Tuning a nanobody against sporulation protein YqfC

Target, YqfC from unclassified Candidatus Epulonipiscium: MKKRLTQSGLSNMFKNFTSSIDGVNEAIIGLPLITITGSEDIRIENFSSIVEYSQNIIRLKTKSGIVSIVGENLLAKSMNQEAIVIKGKISGVSLK

Starting nanobody: QVQLVESGGGLVQAGGSLRLSCAASGFTFSSNPMHWYRQAPGKEREWVAAIDSSGSSTHYADSVKGRFTISRDNAKNTVYLQMNSLKPEDTAVYYCNVGIFGRYGPDRQYWGQGTQVTVSA

Co-folded model of the target and the binder:
Amino acid sequence: MKKRLTQSGLSNMFKNFTSSIDGVNEAIIGLPLITITGSEDIRIENFSSIVEYSQNIIRLKTKSGIVSIVGENLLAKSMNQEAIVIKGKISGVSLK
Amino acid sequence: QVQLVESGGGLVQAGGSLRLSCAASGFTFSSNPMHWYRQAPGKEREWVAAIDSSGSSTHYADSVKGRFTISRDNAKNTVYLQMNSLKPEDTAVYYCNVGIFGRYGPDRQYWGQGTQVTVSA
Repeated sequence: MKKRLTQSGLSNMFKNFTSSIDGVNEAIIGLPLITITGSEDIRIENFSSIVEYSQNIIRLKTKSGIVSIVGENLLAKSMNQEAIVIKGKISGVSLK
Repeated sequence: QVQLVESGGGLVQAGGSLRLSCAASGFTFSSNPMHWYRQAPGKEREWVAAIDSSGSSTHYADSVKGRFTISRDNAKNTVYLQMNSLKPEDTAVYYCNVGIFGRYGPDRQYWGQGTQVTVSA
């Protein structure tokens, strides 16, 4: 499944993917999705806000709590209502 | 060359308002998120607010949520910070900031010279 860019389409895809576990479908909708590419790029989807932003730490509020990205020279390369892409030397990701 | 120039700072009584502006040049303003930071005397510079390139998504440090509003005008290459219900704790030099990602060189941050905001009790 390569594309499903609407809330309705995403919800249907999850239901089809996990049709035997319907409660799991609802539990994972809207959860933060974190993708790390190497040690220099991290993409966070489904965050609600940035609550702290520095070159050494970026904290994001999510449905699952605070996601903290720790590193050096961290900068948001791009952001929109759905995702933020952070570039820098990433040394850790903390989920609280 | 990247240049950021803040203005609009001043002396204001607690509870008052100020609007800061940051004029930007030397880069593609409409393609870049913009940030405001502040630095009080003897303290580390702290992040205040961010806005995405289109202006559709805004983010704030907890200490300013509900009181400060970041906005931008991509036609004028300007980012703003509307500061309401000001407190003495908001006293600081305010800086606007942009990160520029190099295709062939290092990623860099750029800062303005800052504008002083002083909030009297």

The site spans two stretches of the target, F47 to Q55 and L75 to Q81, plus K87, mostly on strands. Numbering is sequential along each chain, not by an antibody scheme. All structures and binding effects here are computed and would need testing by experiment. Changes are always in the binder, and each is made on the best design so far, initially the starting nanobody.

In CDR2, A50 grazes target M79 and S56 makes a backbone hydrogen bond with Q81; in CDR3, R108 grazes L75. Are A50M, S56Y and R108E likely to harm binding?

Result: Yes, severe harm is predicted. M50 reaches I50 and M79, Y56 hydrogen-bonds to Q81, and E108 makes no lasting contact. The pose shifts, pulling binder P33 off M79 and framework W47 off V51 and E52, perhaps to accommodate the methionine.

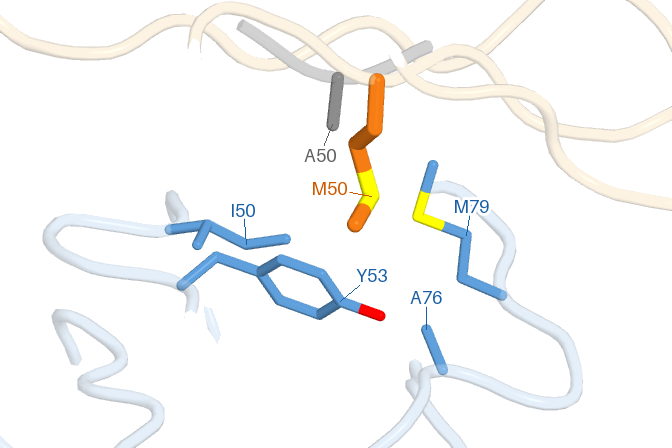
A50M near target I50, Y53, A76 and M79, with the old side chain gray, the new one orange and target residues blue. Here and below, any dashes link polar atoms that lie close in one sampled model; only those that persist from model to model count as bonds in the text.

P33 in CDR1 rests on target M79, while Y104 in CDR3 has no lasting contact. Is predicted binding preserved, improved or reduced by P33V and Y104G?

Result: Greatly reduced, with no reliable pose. Losing proline and gaining glycine could loosen both loops.

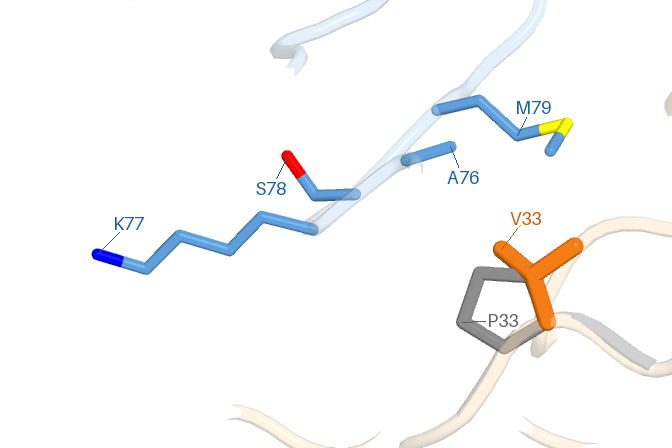
P33V overlaid on the earlier pose, near target A76 to M79.

D52 in CDR2 touches target M79, D107 in CDR3 forms a salt bridge with K87, and R108 grazes L75. What consequence is expected from D52T, D107F and R108D?

Result: Predicted binding becomes much weaker, and the binder cannot be placed confidently. Phenylalanine cannot pair with lysine's charge, which may contribute.

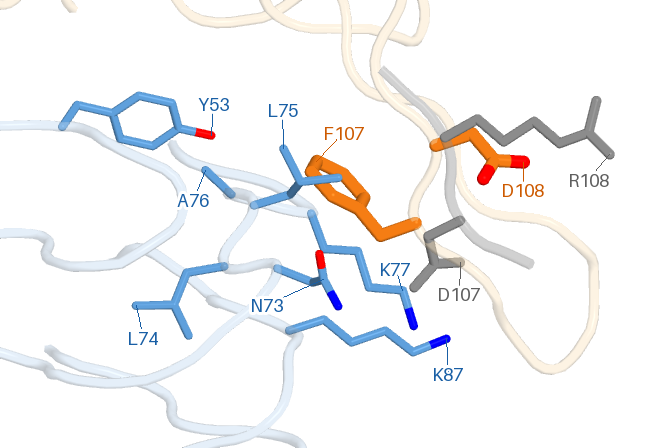
D107F and R108D overlaid on the earlier pose, near target L75 and K87.

Do P33Y and D107W, replacing the contact with target M79 and the bridge to K87, undermine the best design so far?

Result: Yes, badly, in the prediction. No convincing pose emerges. Bulk at 33, lost charge at 107, or both could be responsible.

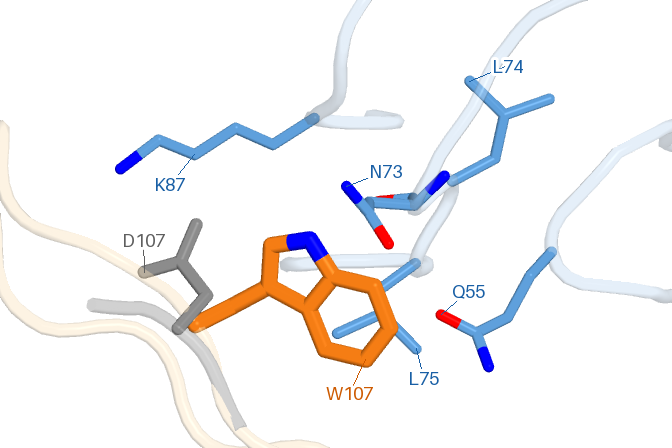
D107W overlaid on the earlier pose, near target L75 and K87.

A50 and D52 lie by target M79, and D107 pairs with K87. Are A50M, D52A and D107S likely to harm binding?

Result: Yes, the predicted loss is large. M50 meets I50, Y53 and M79, and A52 keeps M79, but S107 only brushes L75. The salt bridge is gone, and the pose shifts with the same P33 and W47 losses as before, suggesting that the shared M50 displaces the binder.

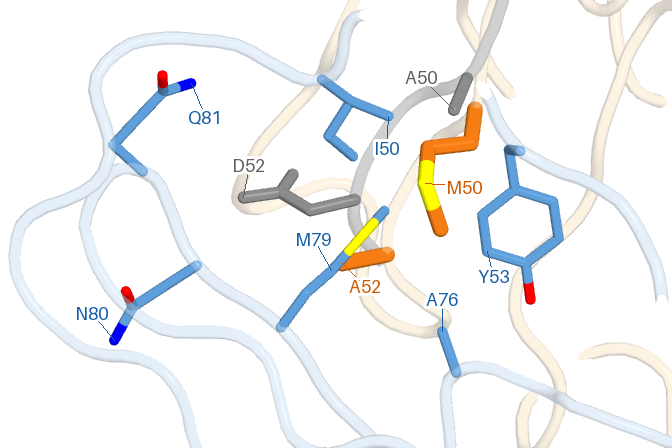
A50M and D52A near target I50, Y53 and M79.

P33 and D52 both touch target M79, and G99 in CDR3 grazes L75. Is modelled binding preserved, improved or reduced by P33I, D52Y and G99S?

Result: Sharply reduced, with no dependable pose. Tyrosine may crowd M79, though no single change is isolated.

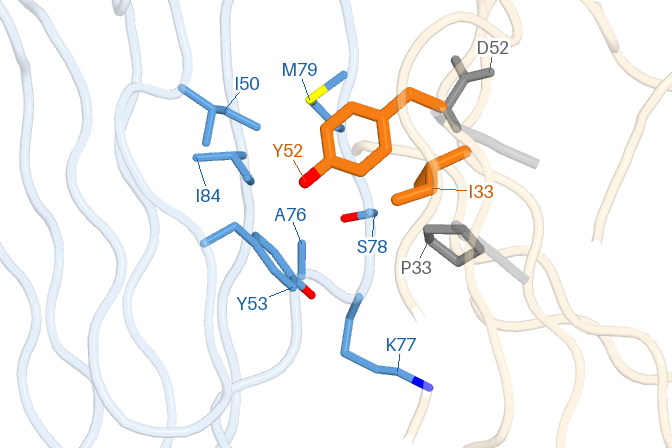
D52Y and P33I near target A76 to M79.

S56 bonds with target Q81. H59 in CDR2 lies against F47, S49 and I50 and hydrogen-bonds to the I50 backbone. What consequence is predicted for S56L and H59M?

Result: Modelled binding becomes far weaker, and the pose is uncertain. Methionine cannot reproduce histidine's hydrogen bond, a plausible cause.

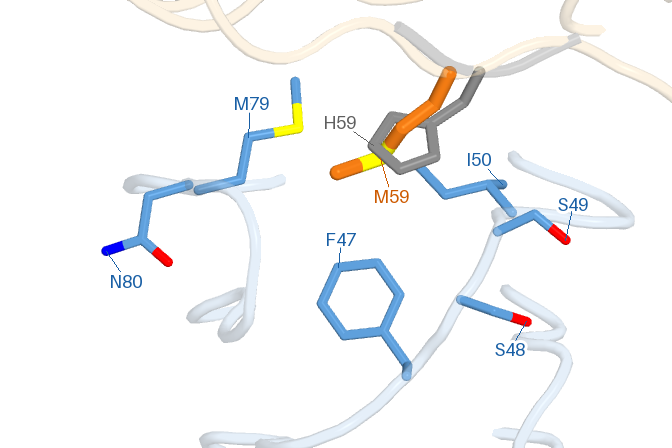
H59M near target F47, S49 and I50.

D52 touches target M79, and S57 in CDR2 rests against N80 and Q81. Do D52E and S57Q undermine the best design so far?

Result: Yes, predicted binding falls. Both longer side chains keep the same partners, while binder S56 loses its bond to Q81 and Q109 leaves Q55. The extra length seems to buy nothing.

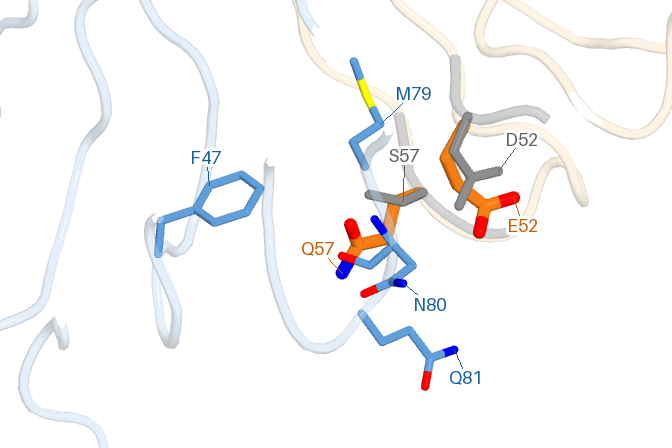
S57Q and D52E near target M79, N80 and Q81.

A50 and D52 sit by target M79, and Q109 in CDR3 touches Q55 and L75. Are A50G, D52E and Q109L likely to harm binding?

Result: Yes, heavily, according to the prediction. With no trustworthy pose, there are no contacts to explain why.

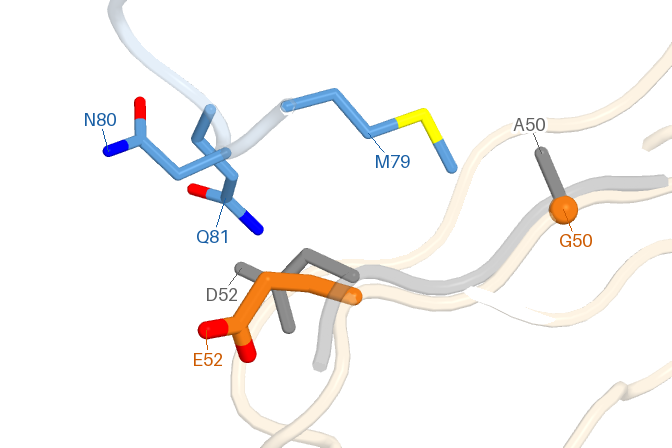
D52E and A50G near target M79, N80 and Q81.

P33 touches target M79, and H59 bonds to the I50 backbone. Is predicted binding preserved, improved or reduced by P33F and H59W?

Result: Greatly reduced, without a settled pose. Either large ring might keep the surfaces from closing together.

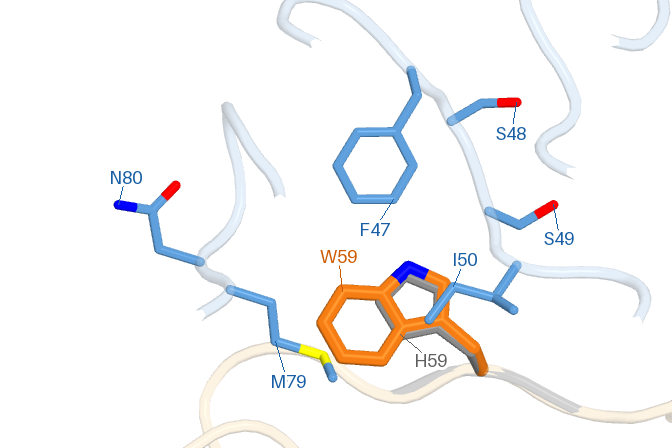
H59W overlaid on the earlier pose, near target F47, S49 and I50.

S57 rests on target N80 and Q81, and G99 grazes L75. What consequence is expected from S57D and G99N?

Result: Predicted binding becomes weaker. D57 hydrogen-bonds to the Q81 backbone but leaves N80, N99 bonds to Y53 and touches L75, and binder A50 settles onto M79. The S56 bond and the Q109 contact with Q55 disappear. The new hydrogen bonds may not repay the cost of shedding water from polar groups.

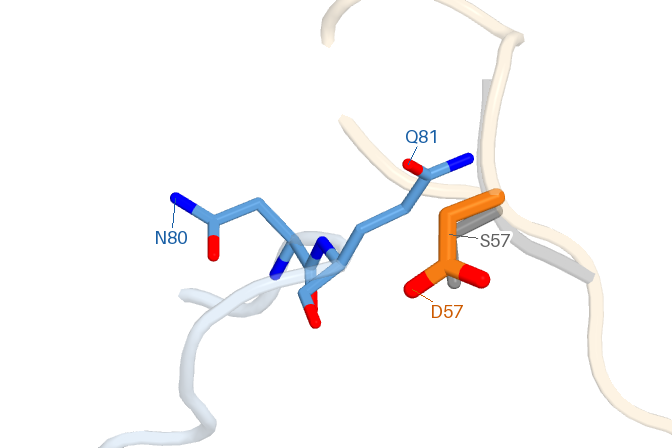
S57D near target N80 and Q81.

H35 in CDR1 lies against target Y53, and Q109 against Q55 and L75. Do H35W and Q109Y undermine the best design so far?

Result: No, the design keeps pace in predicted binding, but is not carried forward. W35 spreads over I50, Y53 and A76, while Y109 keeps only L75. Binder S56 gains packing with Q81 and H59 with M79, and W47 loses V51. There seems to be room for these rings, with no net reward.

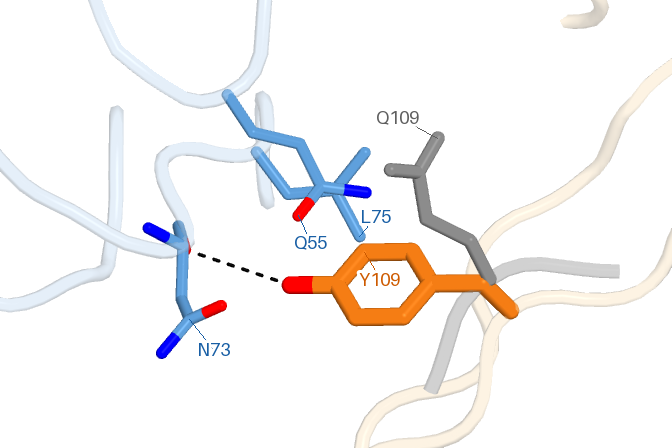
Q109Y near target Q55, N73 and L75.

P33 and D52 touch target M79, while F101 in CDR3 covers L75, A76, K77 and K87. Are P33V, D52E and F101V likely to harm binding?

Result: Yes, a steep drop is predicted, with no reliable pose. Valine is probably too small to span the leucine and the lysines' hydrocarbon stems.

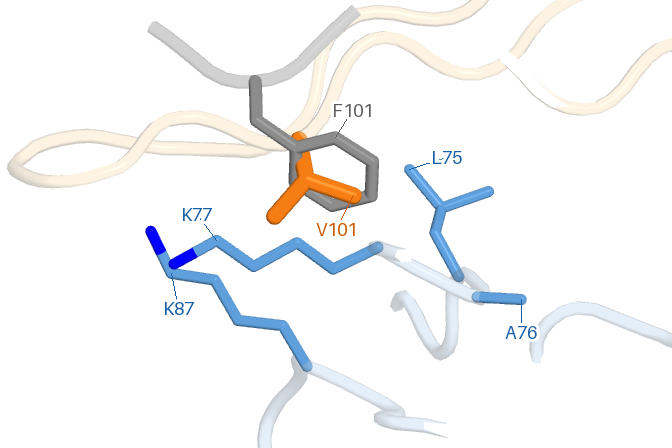
F101V overlaid on the earlier pose, near target L75, A76, K77 and K87.

P33 meets target M79, S57 meets N80 and Q81, and F101 covers the patch around L75. Is modelled binding preserved, improved or reduced by P33M, S57E and F101Y?

Result: Much reduced, and the placement is uncertain. Tyrosine keeps the ring, so its hydroxyl or the other two changes may be at fault.

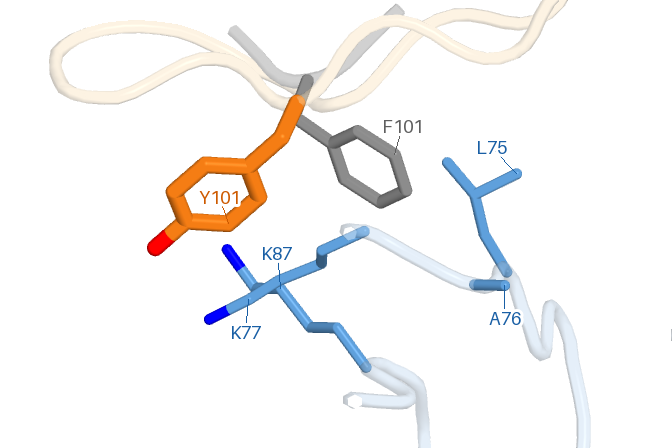
F101Y near target L75, A76, K77 and K87.

S56 and H59 hydrogen-bond with target Q81 and I50, respectively. What consequence is predicted for S56Q and H59M?

Result: Modelled binding becomes far weaker, with no convincing pose. Whether 56 is polar or greasy, H59M accompanies a collapse, which points to the histidine without isolating it.

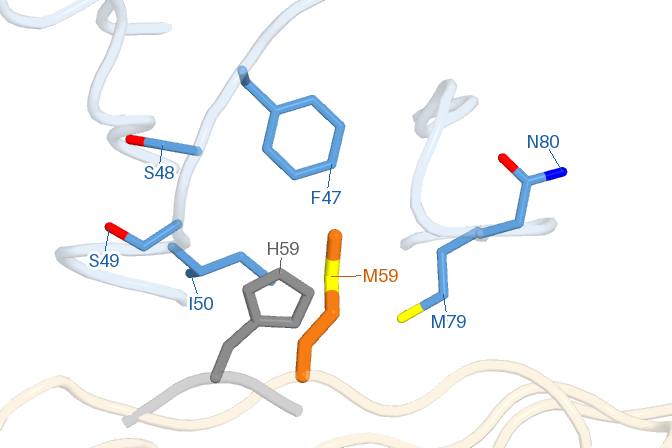
H59M beside target F47 to I50, M79 and N80.

S53 in CDR2 has no lasting target contact, and S57 rests on N80 and Q81. Do S53D and S57N undermine the best design so far?

Result: No, predicted binding improves, and both changes are carried forward. D53 makes no steady contact, N57 keeps N80 and Q81, and S56 loses its bond. The contacts do not explain the gain, though a short, neutral amide may suit this polar edge better than the longer or charged residues tried at 57.

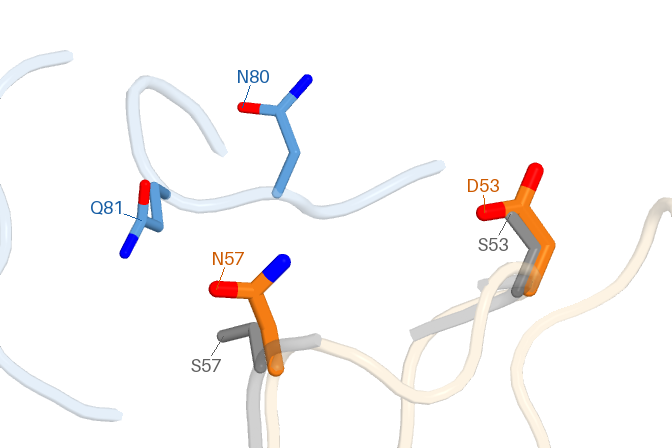
S57N and S53D, with target N80 and Q81.

G99 and R108 graze target L75, and F101 covers it along with A76, K77 and K87. Are G99L, F101I and R108I likely to harm binding?

Result: Yes, the predicted harm is large, and no dependable pose remains. Added hydrophobic side chains may be no substitute for phenylalanine's flat ring.

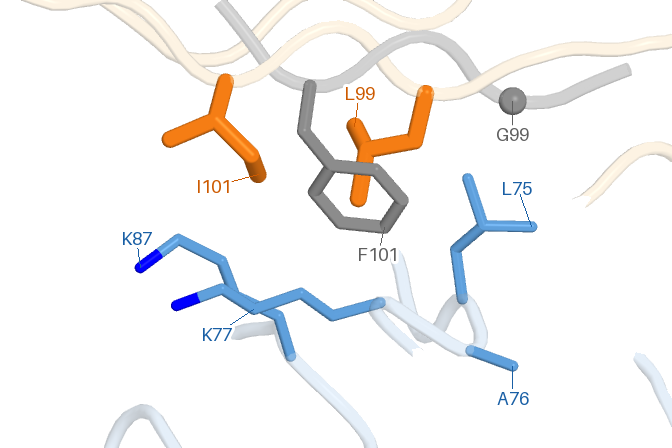
F101I and G99L near target L75, A76, K77 and K87.

P33 and D52 touch target M79, and G99 grazes L75. Is predicted binding preserved, improved or reduced by P33I, D52N and G99P?

Result: Improved, and all three changes are carried forward. I33 covers A76, S78 and M79, N52 touches M79 and hydrogen-bonds to its backbone, and P99 rests on L75. Binder H59 gains M79, while W47 loses V51, N57 loses Q81 and Q109 loses Q55. Asparagine can donate a hydrogen bond where aspartate cannot, and proline may stiffen CDR3. P33I fared badly alongside D52Y and G99S, so any benefit appears to depend on its neighbours.

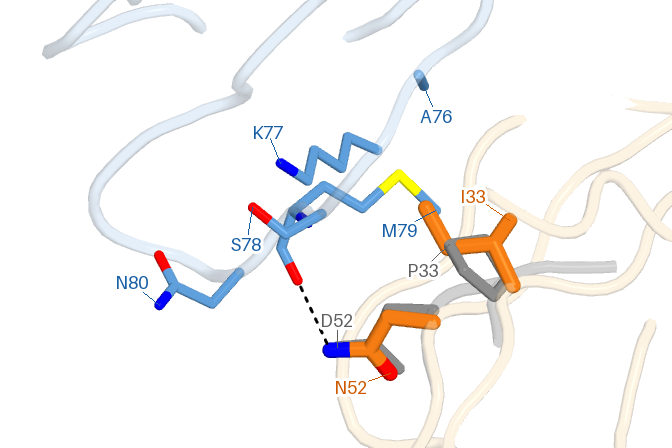
P33I and D52N near target A76 to N80.

I33 covers target A76, S78 and M79, and P99 rests on L75. Do I33W and P99G undermine the best design so far?

Result: Yes, predicted binding drops steeply and the pose becomes uncertain. Every design with an aromatic at 33 fares poorly, suggesting limited room, and glycine also gives up proline's packing and rigidity.

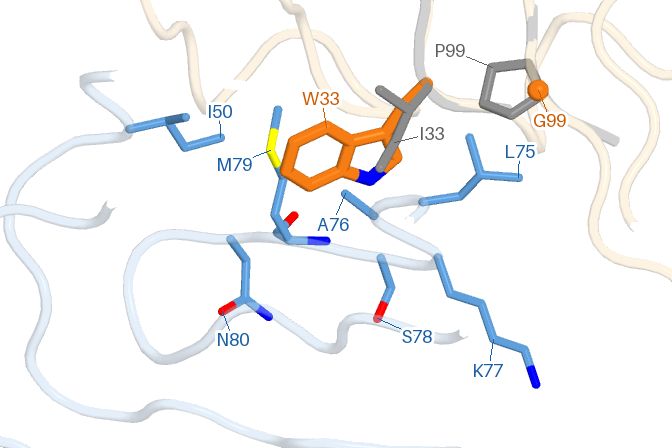
I33W and P99G overlaid on the earlier pose, near target L75 to M79.

The best design overall carries P33I, D52N, S53D, S57N and G99P. Its interface is modelled with confidence, and its predicted binding is far better than at the start.

Final sequence: QVQLVESGGGLVQAGGSLRLSCAASGFTFSSNIMHWYRQAPGKEREWVAAINDSGSNTHYADSVKGRFTISRDNAKNTVYLQMNSLKPEDTAVYYCNVPIFGRYGPDRQYWGQGTQVTVSA

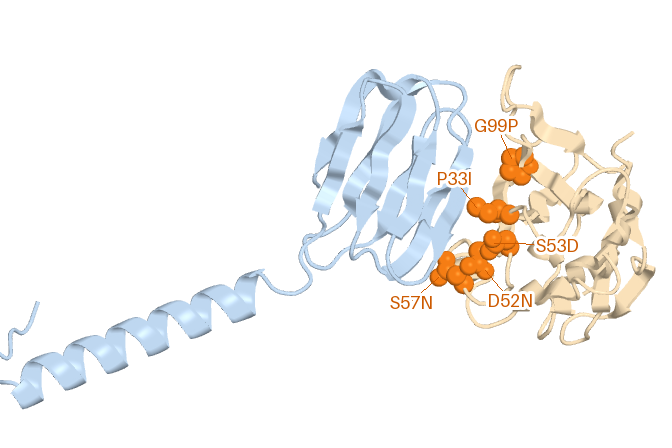
The final complex, with the target pale blue, the binder pale orange and changed side chains as orange spheres.

The predictions favor compact packing around target M79, from binder I33 and N52, with the amide bonding to the target's backbone. They favor P99 and Q109 against L75, a phenyl ring at 101 across L75, A76, K77 and K87, and an acid at 107 to pair with K87. On the other stretch, binder H35, Y37 and W47 meet Y53, W47 also covers I50, and H59 bonds to the I50 backbone. A short, neutral N57 sits against N80, accompanied by D53, whose role is unclear.

The predictions disfavor aromatics at 33, methionine at 50, longer side chains at 52, and replacing H59, F101 or D107. Because changes always come in groups, these preferences are inferences, but extra contacts alone do not make a better predicted binder.